# Nanobody design against a Bacteroidota outer membrane β-barrel protein

The target, an outer membrane protein beta-barrel domain-containing protein: MKKLVIISILATFTLSGMAQKFSGGLYFSPTFNWMKPDVKQIEKDAMRTSFGFGLEGDFILTDNFVIASGLRFNNMGGSLKYLDTVPKFVTPDSTYKLNPGHVVKYKTQYVGIPIYIKGKTNEIGGIFYFMKAGVVPSFRYSAKGDVTVNSNDDIRDEVRGIYTSFELGGGIEYVLGGNTRVLAEIVYSNGLTDVTKTVLVGKTKTDKVVQNGIMLNVGILF

The starting nanobody, numbered sequentially rather than by an antibody scheme: QVQLVESGGGLVQPGGSLRLSCAASGFTGDIKIMAWFRQAPGKEREGVSWLHITENVETYVDSVKDRFTISRHNANNTVYLQMNMLKPEDTAIYYCAATLYEPVKKHDESFYYWGQGTQVTVSS

Structure prediction before any mutation:
């Protein structure tokens, strides 16, 4: 108990010392997302349109450079067409055998911890223009999917629990007054790691499928 | 007018094989799922395997996967259950079932049409 209290006090003190150069906010995130396979035996079928939201915490390093982090909650996924047999597609209640040409719709939910470097212009007519790049580890908290039409199966055994993406974005911060700004940005997310656990016929390991998306973020920073 | 008729049950030794058939007749709509259920003595009826006709997808419960195969003959309404490596625990009355609607859940309550059943006994 005493060690936890001391750690909490130190964490509070550290954040207080950084608050002089700290900005926070929240945003709404319309998202267009798709899954991209790395093998010919799996095809991207359809993108998924979804929504997310997030909390942004900006640590201001200089007038023009910011480290942006926070928490991001996104509905992700997309559709995959399996061109080879999937001998076992596992759900908690039963196991599917998927024949060639079958489409699975993935409906996954992630919490991400973005780590961006944001480069901003000086204020020009009430607007800061910026670009950002970074990496985002994302942790799955729900995996649903339509293995058959509208089946909404629990597919947790076929989806990995974590993935990491490289992200590149840009946009504006429009000054409303004081430190309050309207955020508008576009972020492209390119998955770096496999998100699926599905094994095709004749294989002993999974094929790589990455999670990609385009996020249109609109929000308020303070 | 709608009828599901099972056949192919019988007595077999452990490790043996049986092939069950289910002939469907009298349906005016397209069958979406044909399925096999079983009921062992003193137990509740449980699902075994489902064939999603339009999507051509096979589903199996864990206790029978890799041993049982559901299939359909080309162009007819006959569904088969090939049962290999039979165990005494597979002893049950096997029922064929069908639905004209794609259910969210594949429990027996989701199937409106049922056959009378065929006995499968696995005994040494």
């Amino acid at each position: 108990m005493k060690k936890l209290v001391i750690i909490s006090i130190l964490a509070t003190f550290t954040l207080s010392g950084m608050a002089q150069k700290f900005s926070g906010g929240l945003y709404f995130s319309p998202t267009f997302n798709w899954m991209k396979p790395d093998v010919k035996q799996i095809e991207k079928d359809a993108m998924r349109t979804s929504f997310g939201f997030g909390l942004e915490g900006d640590f201001i390093l200089t007038d023009n450079f910011v480290i942006a982090s926070g928490l991001r909650f996104n509905n992700m996924g997309g559709s995959l067409k399996y061109l080879d047999t999937v001998p076992k597609f596992v759900t908690p209640d039963s196991t599917y055998k998927l024949n060639p040409g079958h489409v699975v719709k993935y409906k996954t939910q992630y919490v991400g911890i973005p780590i961006y470097i944001k480069g901003k212009t000086n204020e020009i007519g009430g607007i800061f223009y910026f670009m950002k790049a970074g990496v985002v580890p994302s942790f799955r908290y729900s995996a649903k999917g339509d293995v058959t039409v509208n089946s909404n199966d629990d597919i947790r055994d076929e989806v990995r629990g974590i993935y990491t993406s490289f992200e590149l974005g840009g946009g504006i911060e429009y000054v409303l007054g004081g430190n309050t700004r309207v955020l508008a940005e576009i972020v492209y997310s390119n998955g770096l790691t496999d998100v699926t656990k599905t094994v095709l016929v004749g294989k002993t390991k999974t094929d790589k499928v990455v999670q990609n998306g385009i996020m249109l973020n609109v929000g308020i920073l303070f | 007018q709608v009828q599901l008729v099972e056949s192919g049950g019988g007595l077999v030794q452990p490790g043996g094989s049986l092939r069950l058939s289910c002939a469907a007749s009298g349906f005016t709509g397209d069958i979406k799922i044909m399925a096999w259920f079983r009921q062992a003595p003193g137990k509740e009826r449980e699902g075994v395997s489902w064939l999603h006709i339009t999507e051509n997808v096979e589903t199996y419960v864990d206790s029978v996967k890799d041993r049982f195969t559901i299939s359909r003959h080309n162009a007819n309404n006959t569904v088969y259950l090939q049962m290999n490596m039979l165990k005494p625990e597979d002893t049950a009355i096997y029922y064929c079932a069908a639905t004209l609607y794609e259910p969210v859940k594949k429990h027996d309550e989701s199937f409106y049409y049922w056959g009378q059943g065929t006995q499968v006994t696995v005994s040494s």

Every structure and binding outcome described here is a computational prediction, not a measurement.

## CDR2 and its neighbours

What happens when E55T, N56T and V57Y enter CDR2 together? In the starting baseline, binder Glu55 rests against target Thr148 and Val149 and hydrogen-bonds to the Val149 backbone. Binder Asn56 makes a backbone hydrogen bond to target Asn99, while binder Val57 nestles among target Tyr96, Leu98, His102 and Thr148. Predicted affinity decreases sharply, and the model cannot place the nanobody reliably. Tyrosine may be too bulky for the valine's niche, but any of these mutations could be responsible.

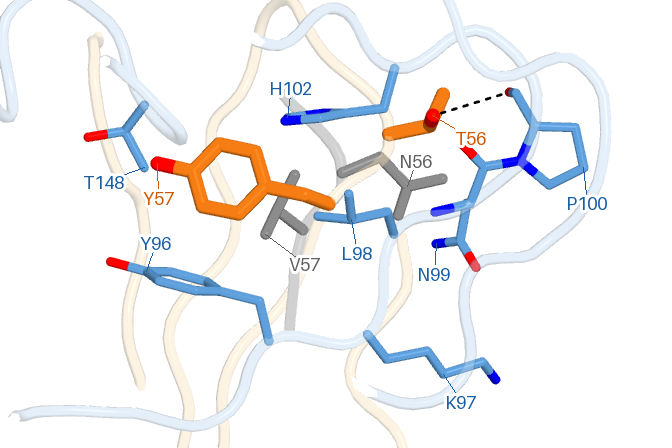
V57Y and N56T near target Tyr96, Leu98, Asn99, His102 and Thr148, with old side chains gray, new ones orange and target residues blue. Each close-up shows one of several predicted models, with close polar atoms joined by dashes; some don't hold up in repeat predictions, and the text doesn't count them.

How does E55N fare alongside the CDR3 mutation K106R? Binder Glu55 holds the target's Val149 backbone, and binder Lys106 hydrogen-bonds to target Tyr96. The variant is much less likely to bind, by the model, and its position is uncertain. Asparagine may lack glutamate's reach or charge, though the arginine could also contribute.

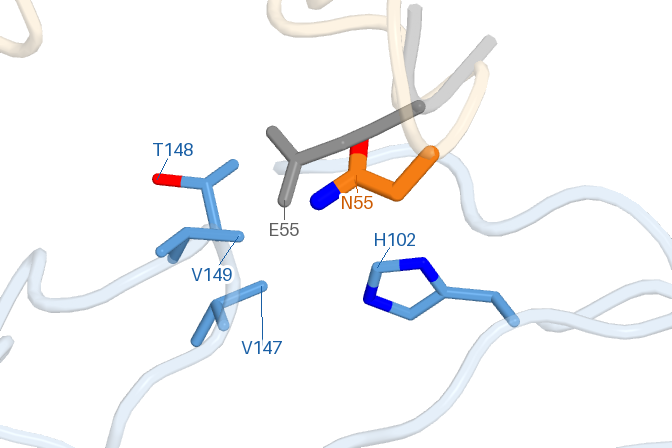
E55N beside target His102, Val147, Thr148 and Val149.

What does E55F do alone, putting a ring where the binder's glutamate meets target Thr148 and Val149? Predicted affinity is far lower, with no dependable binding mode. A phenylalanine side chain cannot accept a backbone hydrogen bond as a carboxylate does, and extra nonpolar surface apparently fails to compensate.

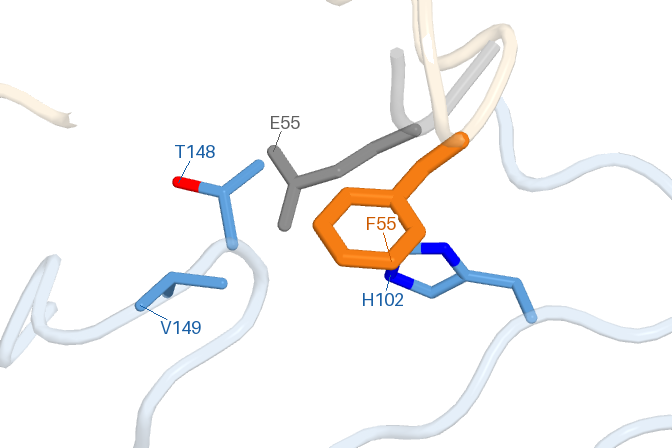
E55F beside target His102, Thr148 and Val149.

What about E58N? Binder Glu58 pairs backbone to backbone with target Lys97, lies against it and forms a salt bridge with it. Predicted affinity decreases steeply, leaving no trustworthy complex. Asparagine could in principle keep the backbone pairing, so the lost charge and shorter side chain are the likely causes.

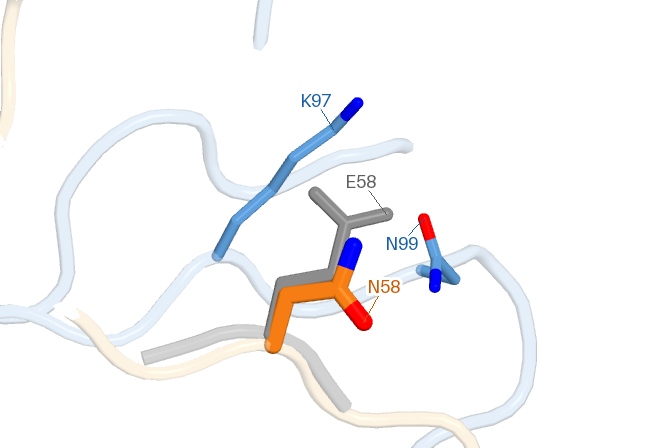
E58N with target Lys97 and Asn99.

How do N56D and V57L act together? Binder Asn56 bonds through its backbone to target Asn99, and binder Val57 fills the niche beside target Tyr96 and Leu98. By the model, binding becomes far less likely, and no clear arrangement emerges. Leucine is longer than valine and lacks its strand-friendly β-branch, which may spoil the fit, but this step cannot separate the mutations.

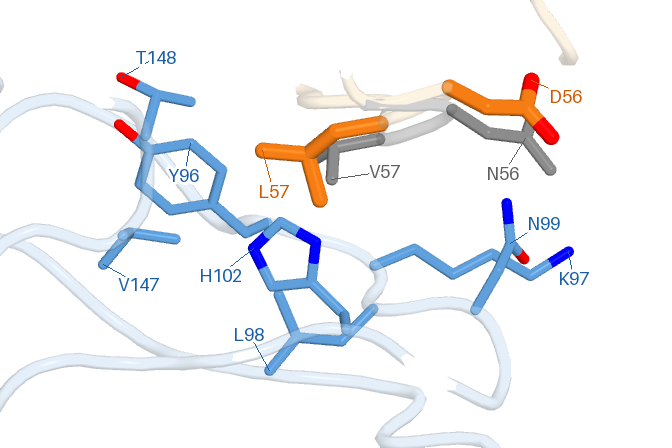
V57L and N56D among target Tyr96, Leu98, Asn99, His102 and Thr148.

What follows from H52N, where the binder's histidine leans on target Thr148? Predicted affinity is essentially unchanged, and the baseline stays. The smaller asparagine only grazes Thr148, suggesting that this contact contributes little.

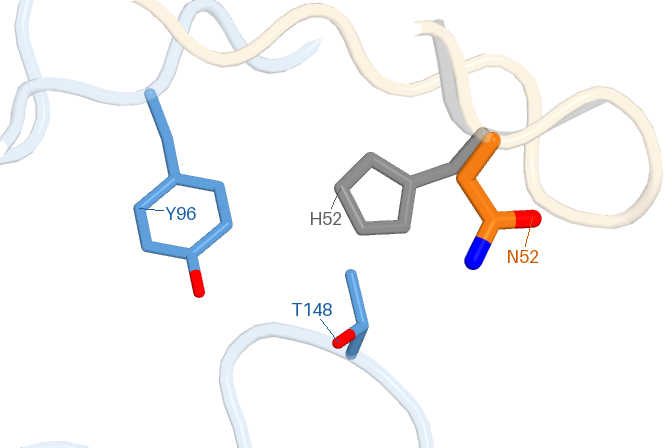
H52N near target Tyr96 and Thr148.

What comes of combining E55D with K106N? The binder's original residues hydrogen-bond to the target's Val149 backbone and Tyr96, respectively. Predicted affinity is much lower, and the placement is unreliable. Aspartate keeps the charge but is one carbon shorter, so reach may matter at position 55, although K106N clouds that reading.

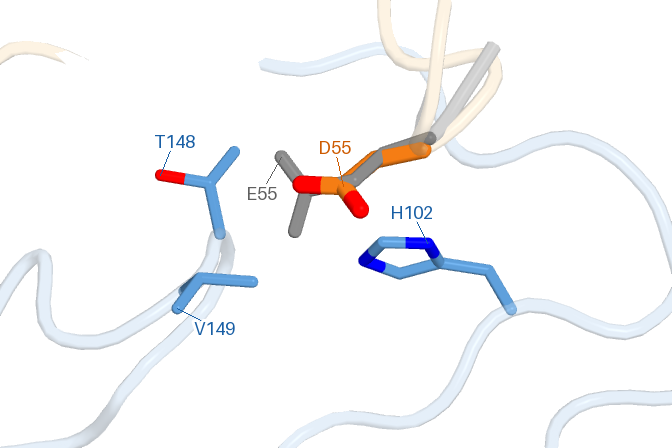
E55D beside target His102, Thr148 and Val149.

What is the effect of N56L alone, at the binder residue whose backbone bonds to target Asn99? Predicted affinity decreases, and the model settles on no convincing complex. Losing a backbone bond is not an automatic result of changing the side chain. Perhaps this site prefers a polar group, or a loop shape that asparagine adopts more easily than leucine.

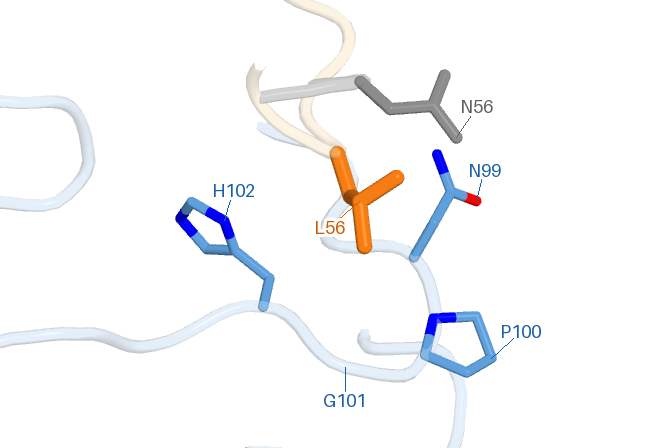
N56L beside target Asn99, Pro100, Gly101 and His102.

How does the conservative trio V57I, E58Q and T59S perform? Binder Val57 occupies its niche, Glu58 forms the salt bridge with target Lys97, and Thr59 touches target Tyr96. The variant is less likely to bind, by the model, and its contacts cannot be read with confidence. Glutamine removes the charge, as E58N did, though isoleucine's added bulk or serine's missing methyl may matter too.

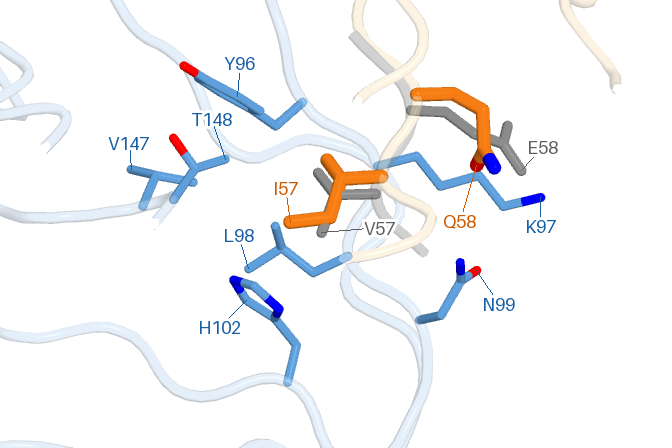
V57I and E58Q among target Tyr96, Lys97, Leu98, His102 and Thr148.

And what of T59K, which replaces the binder threonine lying against target Tyr96? Predicted affinity increases greatly, and this design becomes the baseline. Lys59 lies along both Tyr96 and Ser94 of the target, probably because its long carbon chain covers more of that strand. Elsewhere, binder Glu55 gains contact with target His102 and binder Asn56 settles against target Asn99, while binder Lys106 loses its hydrogen bond to target Tyr96. CDR2 as a whole may now sit more snugly.

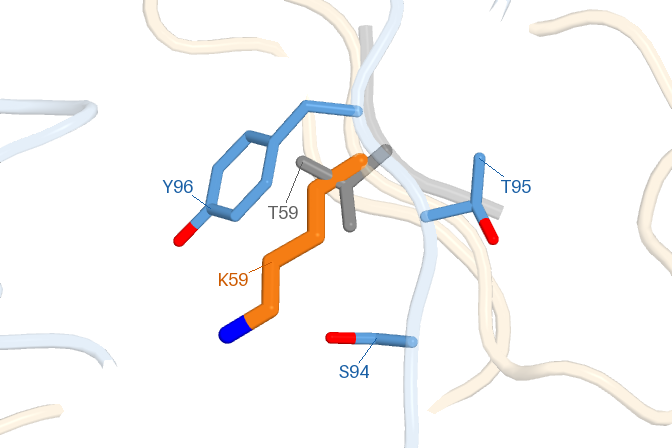
T59K along target Ser94, Thr95 and Tyr96.

## CDR3 beside the target's Val149 loop

What do Y101R and P103G do in CDR3? Binder Tyr101 has no lasting contact with the target, and binder Pro103 only brushes target Val149 and Asn150. Predicted affinity is higher, so both mutations join the baseline. Arg101 also stays clear of the target, and Gly103 just skims Val149. The contacts do not explain the gain, though replacing proline with glycine could let the loop relax.

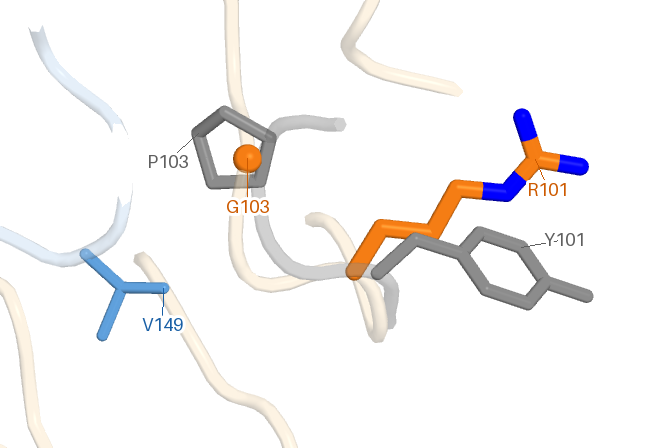
P103G and Y101R, with target Val149.

## CDR2 across the target's Lys97 and Asn99

How does this baseline respond to E55L, N56L and E58N? Binder Glu55 touches target His102 and Thr148 and bonds to the Val149 backbone. Binder Asn56 now has an additional hydrogen bond to target Asn99, and binder Glu58 retains its salt bridge with target Lys97. Predicted affinity decreases drastically, with no credible placement. N56L and E58N were each unfavorable alone, and leucine at 55 cannot supply the side-chain hydrogen bond, so the losses probably accumulate.

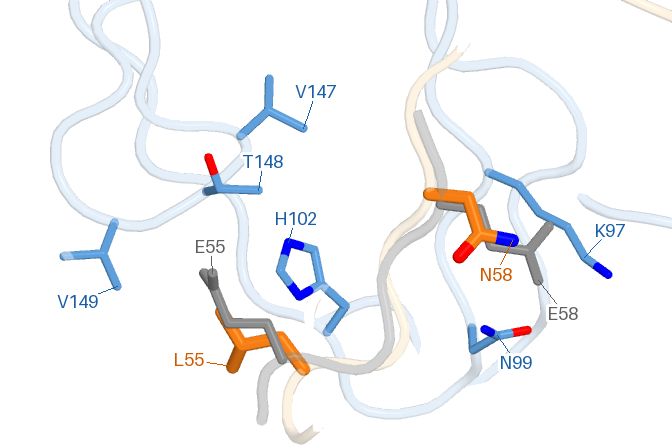
E55L and E58N, laid onto the earlier design's pose, near target Lys97, Asn99, His102, Thr148 and Val149.

## The CDR2 and CDR3 margins

What results from N56D, K106N and S110D? Binder Asn56 engages target Asn99, binder Lys106 by now forms a salt bridge with target Asp93, and binder Ser110 makes no regular target contact. By the model, this variant is more likely to bind, and it becomes the baseline. Asp56, similar in shape to asparagine, preserves the contacts with Asn99, while neither Asn106 nor Asp110 holds onto the target. These contacts do not explain the improvement, and no single mutation can claim it. Still, N56D and K106N are tolerated here, which casts suspicion on their earlier partners V57L and E55D, although the baseline has changed since then.

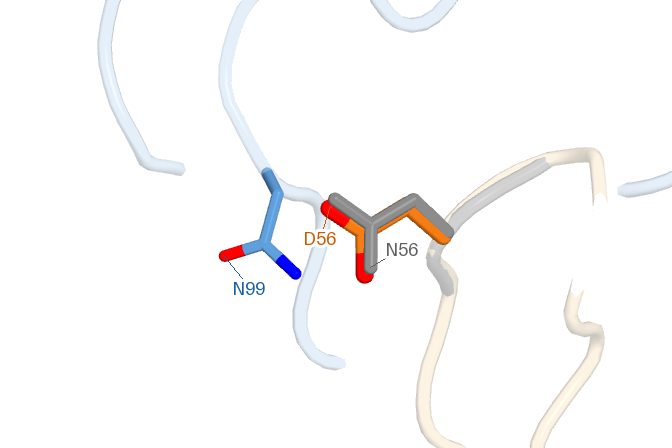
N56D beside target Asn99.

What changes with I53L in CDR2 and L100T and Y112D in CDR3, all at binder positions without persistent target contact? Predicted affinity holds about level, so the baseline is kept. The new residues also stay off the target, which probably accounts for the indifference.

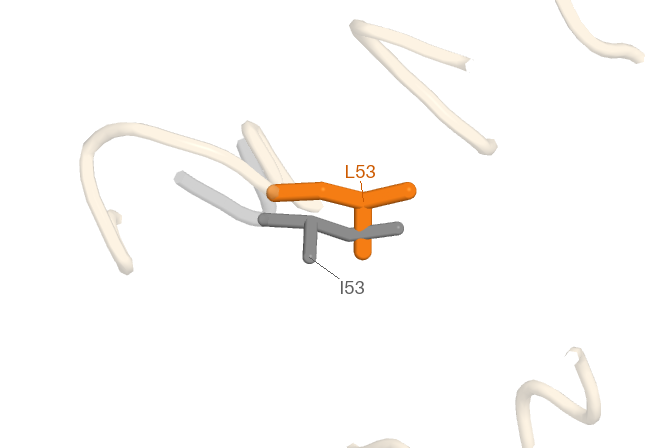
I53L, with no target residue close enough to be drawn.

## The whole interface

The best design carries N56D, T59K, Y101R, P103G, K106N and S110D. Its predicted affinity is far higher than the starting nanobody's, and its interface is modelled with confidence.

Its sequence: QVQLVESGGGLVQPGGSLRLSCAASGFTGDIKIMAWFRQAPGKEREGVSWLHITEDVEKYVDSVKDRFTISRHNANNTVYLQMNMLKPEDTAIYYCAATLREGVKNHDEDFYYWGQGTQVTVSS

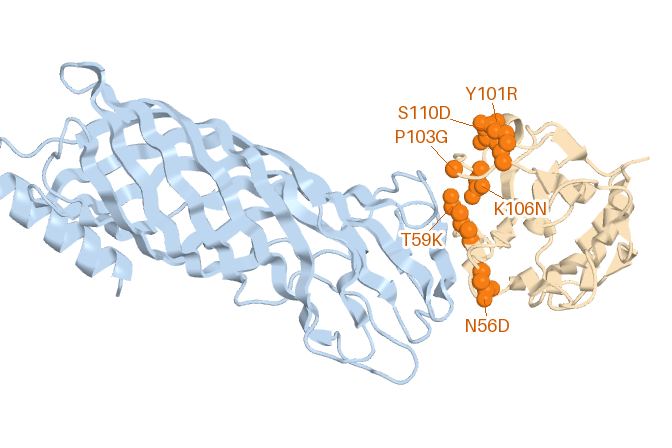
The whole final complex, with the target pale blue, the binder pale orange and side chains that differ from the start as orange spheres.

The predictions favor a binder that lays CDR2 and the adjoining framework along the target from Asp93 to Asn99. Binder Glu58, Tyr60 and Asp62 pair backbones with target Lys97, Thr95 and Asp93, respectively. Binder Asp66 adds a salt bridge to target Lys88, and binder Lys105 bonds to the target's Ser151 backbone. Of these binder positions, only 58 was varied.

Within CDR2, the model prefers glutamate at 55 to reach the target's Val149 backbone, and asparagine or aspartate at 56 beside target Asn99. It also favors compact valine at 57 in the Tyr96 and Leu98 niche, glutamate at 58 opposite target Lys97, and a long lysine at 59 across target Ser94 and Tyr96. Position 52 and several CDR3 positions appear more forgiving.

The predictions argue against phenylalanine at 55, leucine at 56 and removing the charge at 58. Shortening residue 55 or enlarging residue 57 also looks risky, though those changes were tried only alongside other mutations.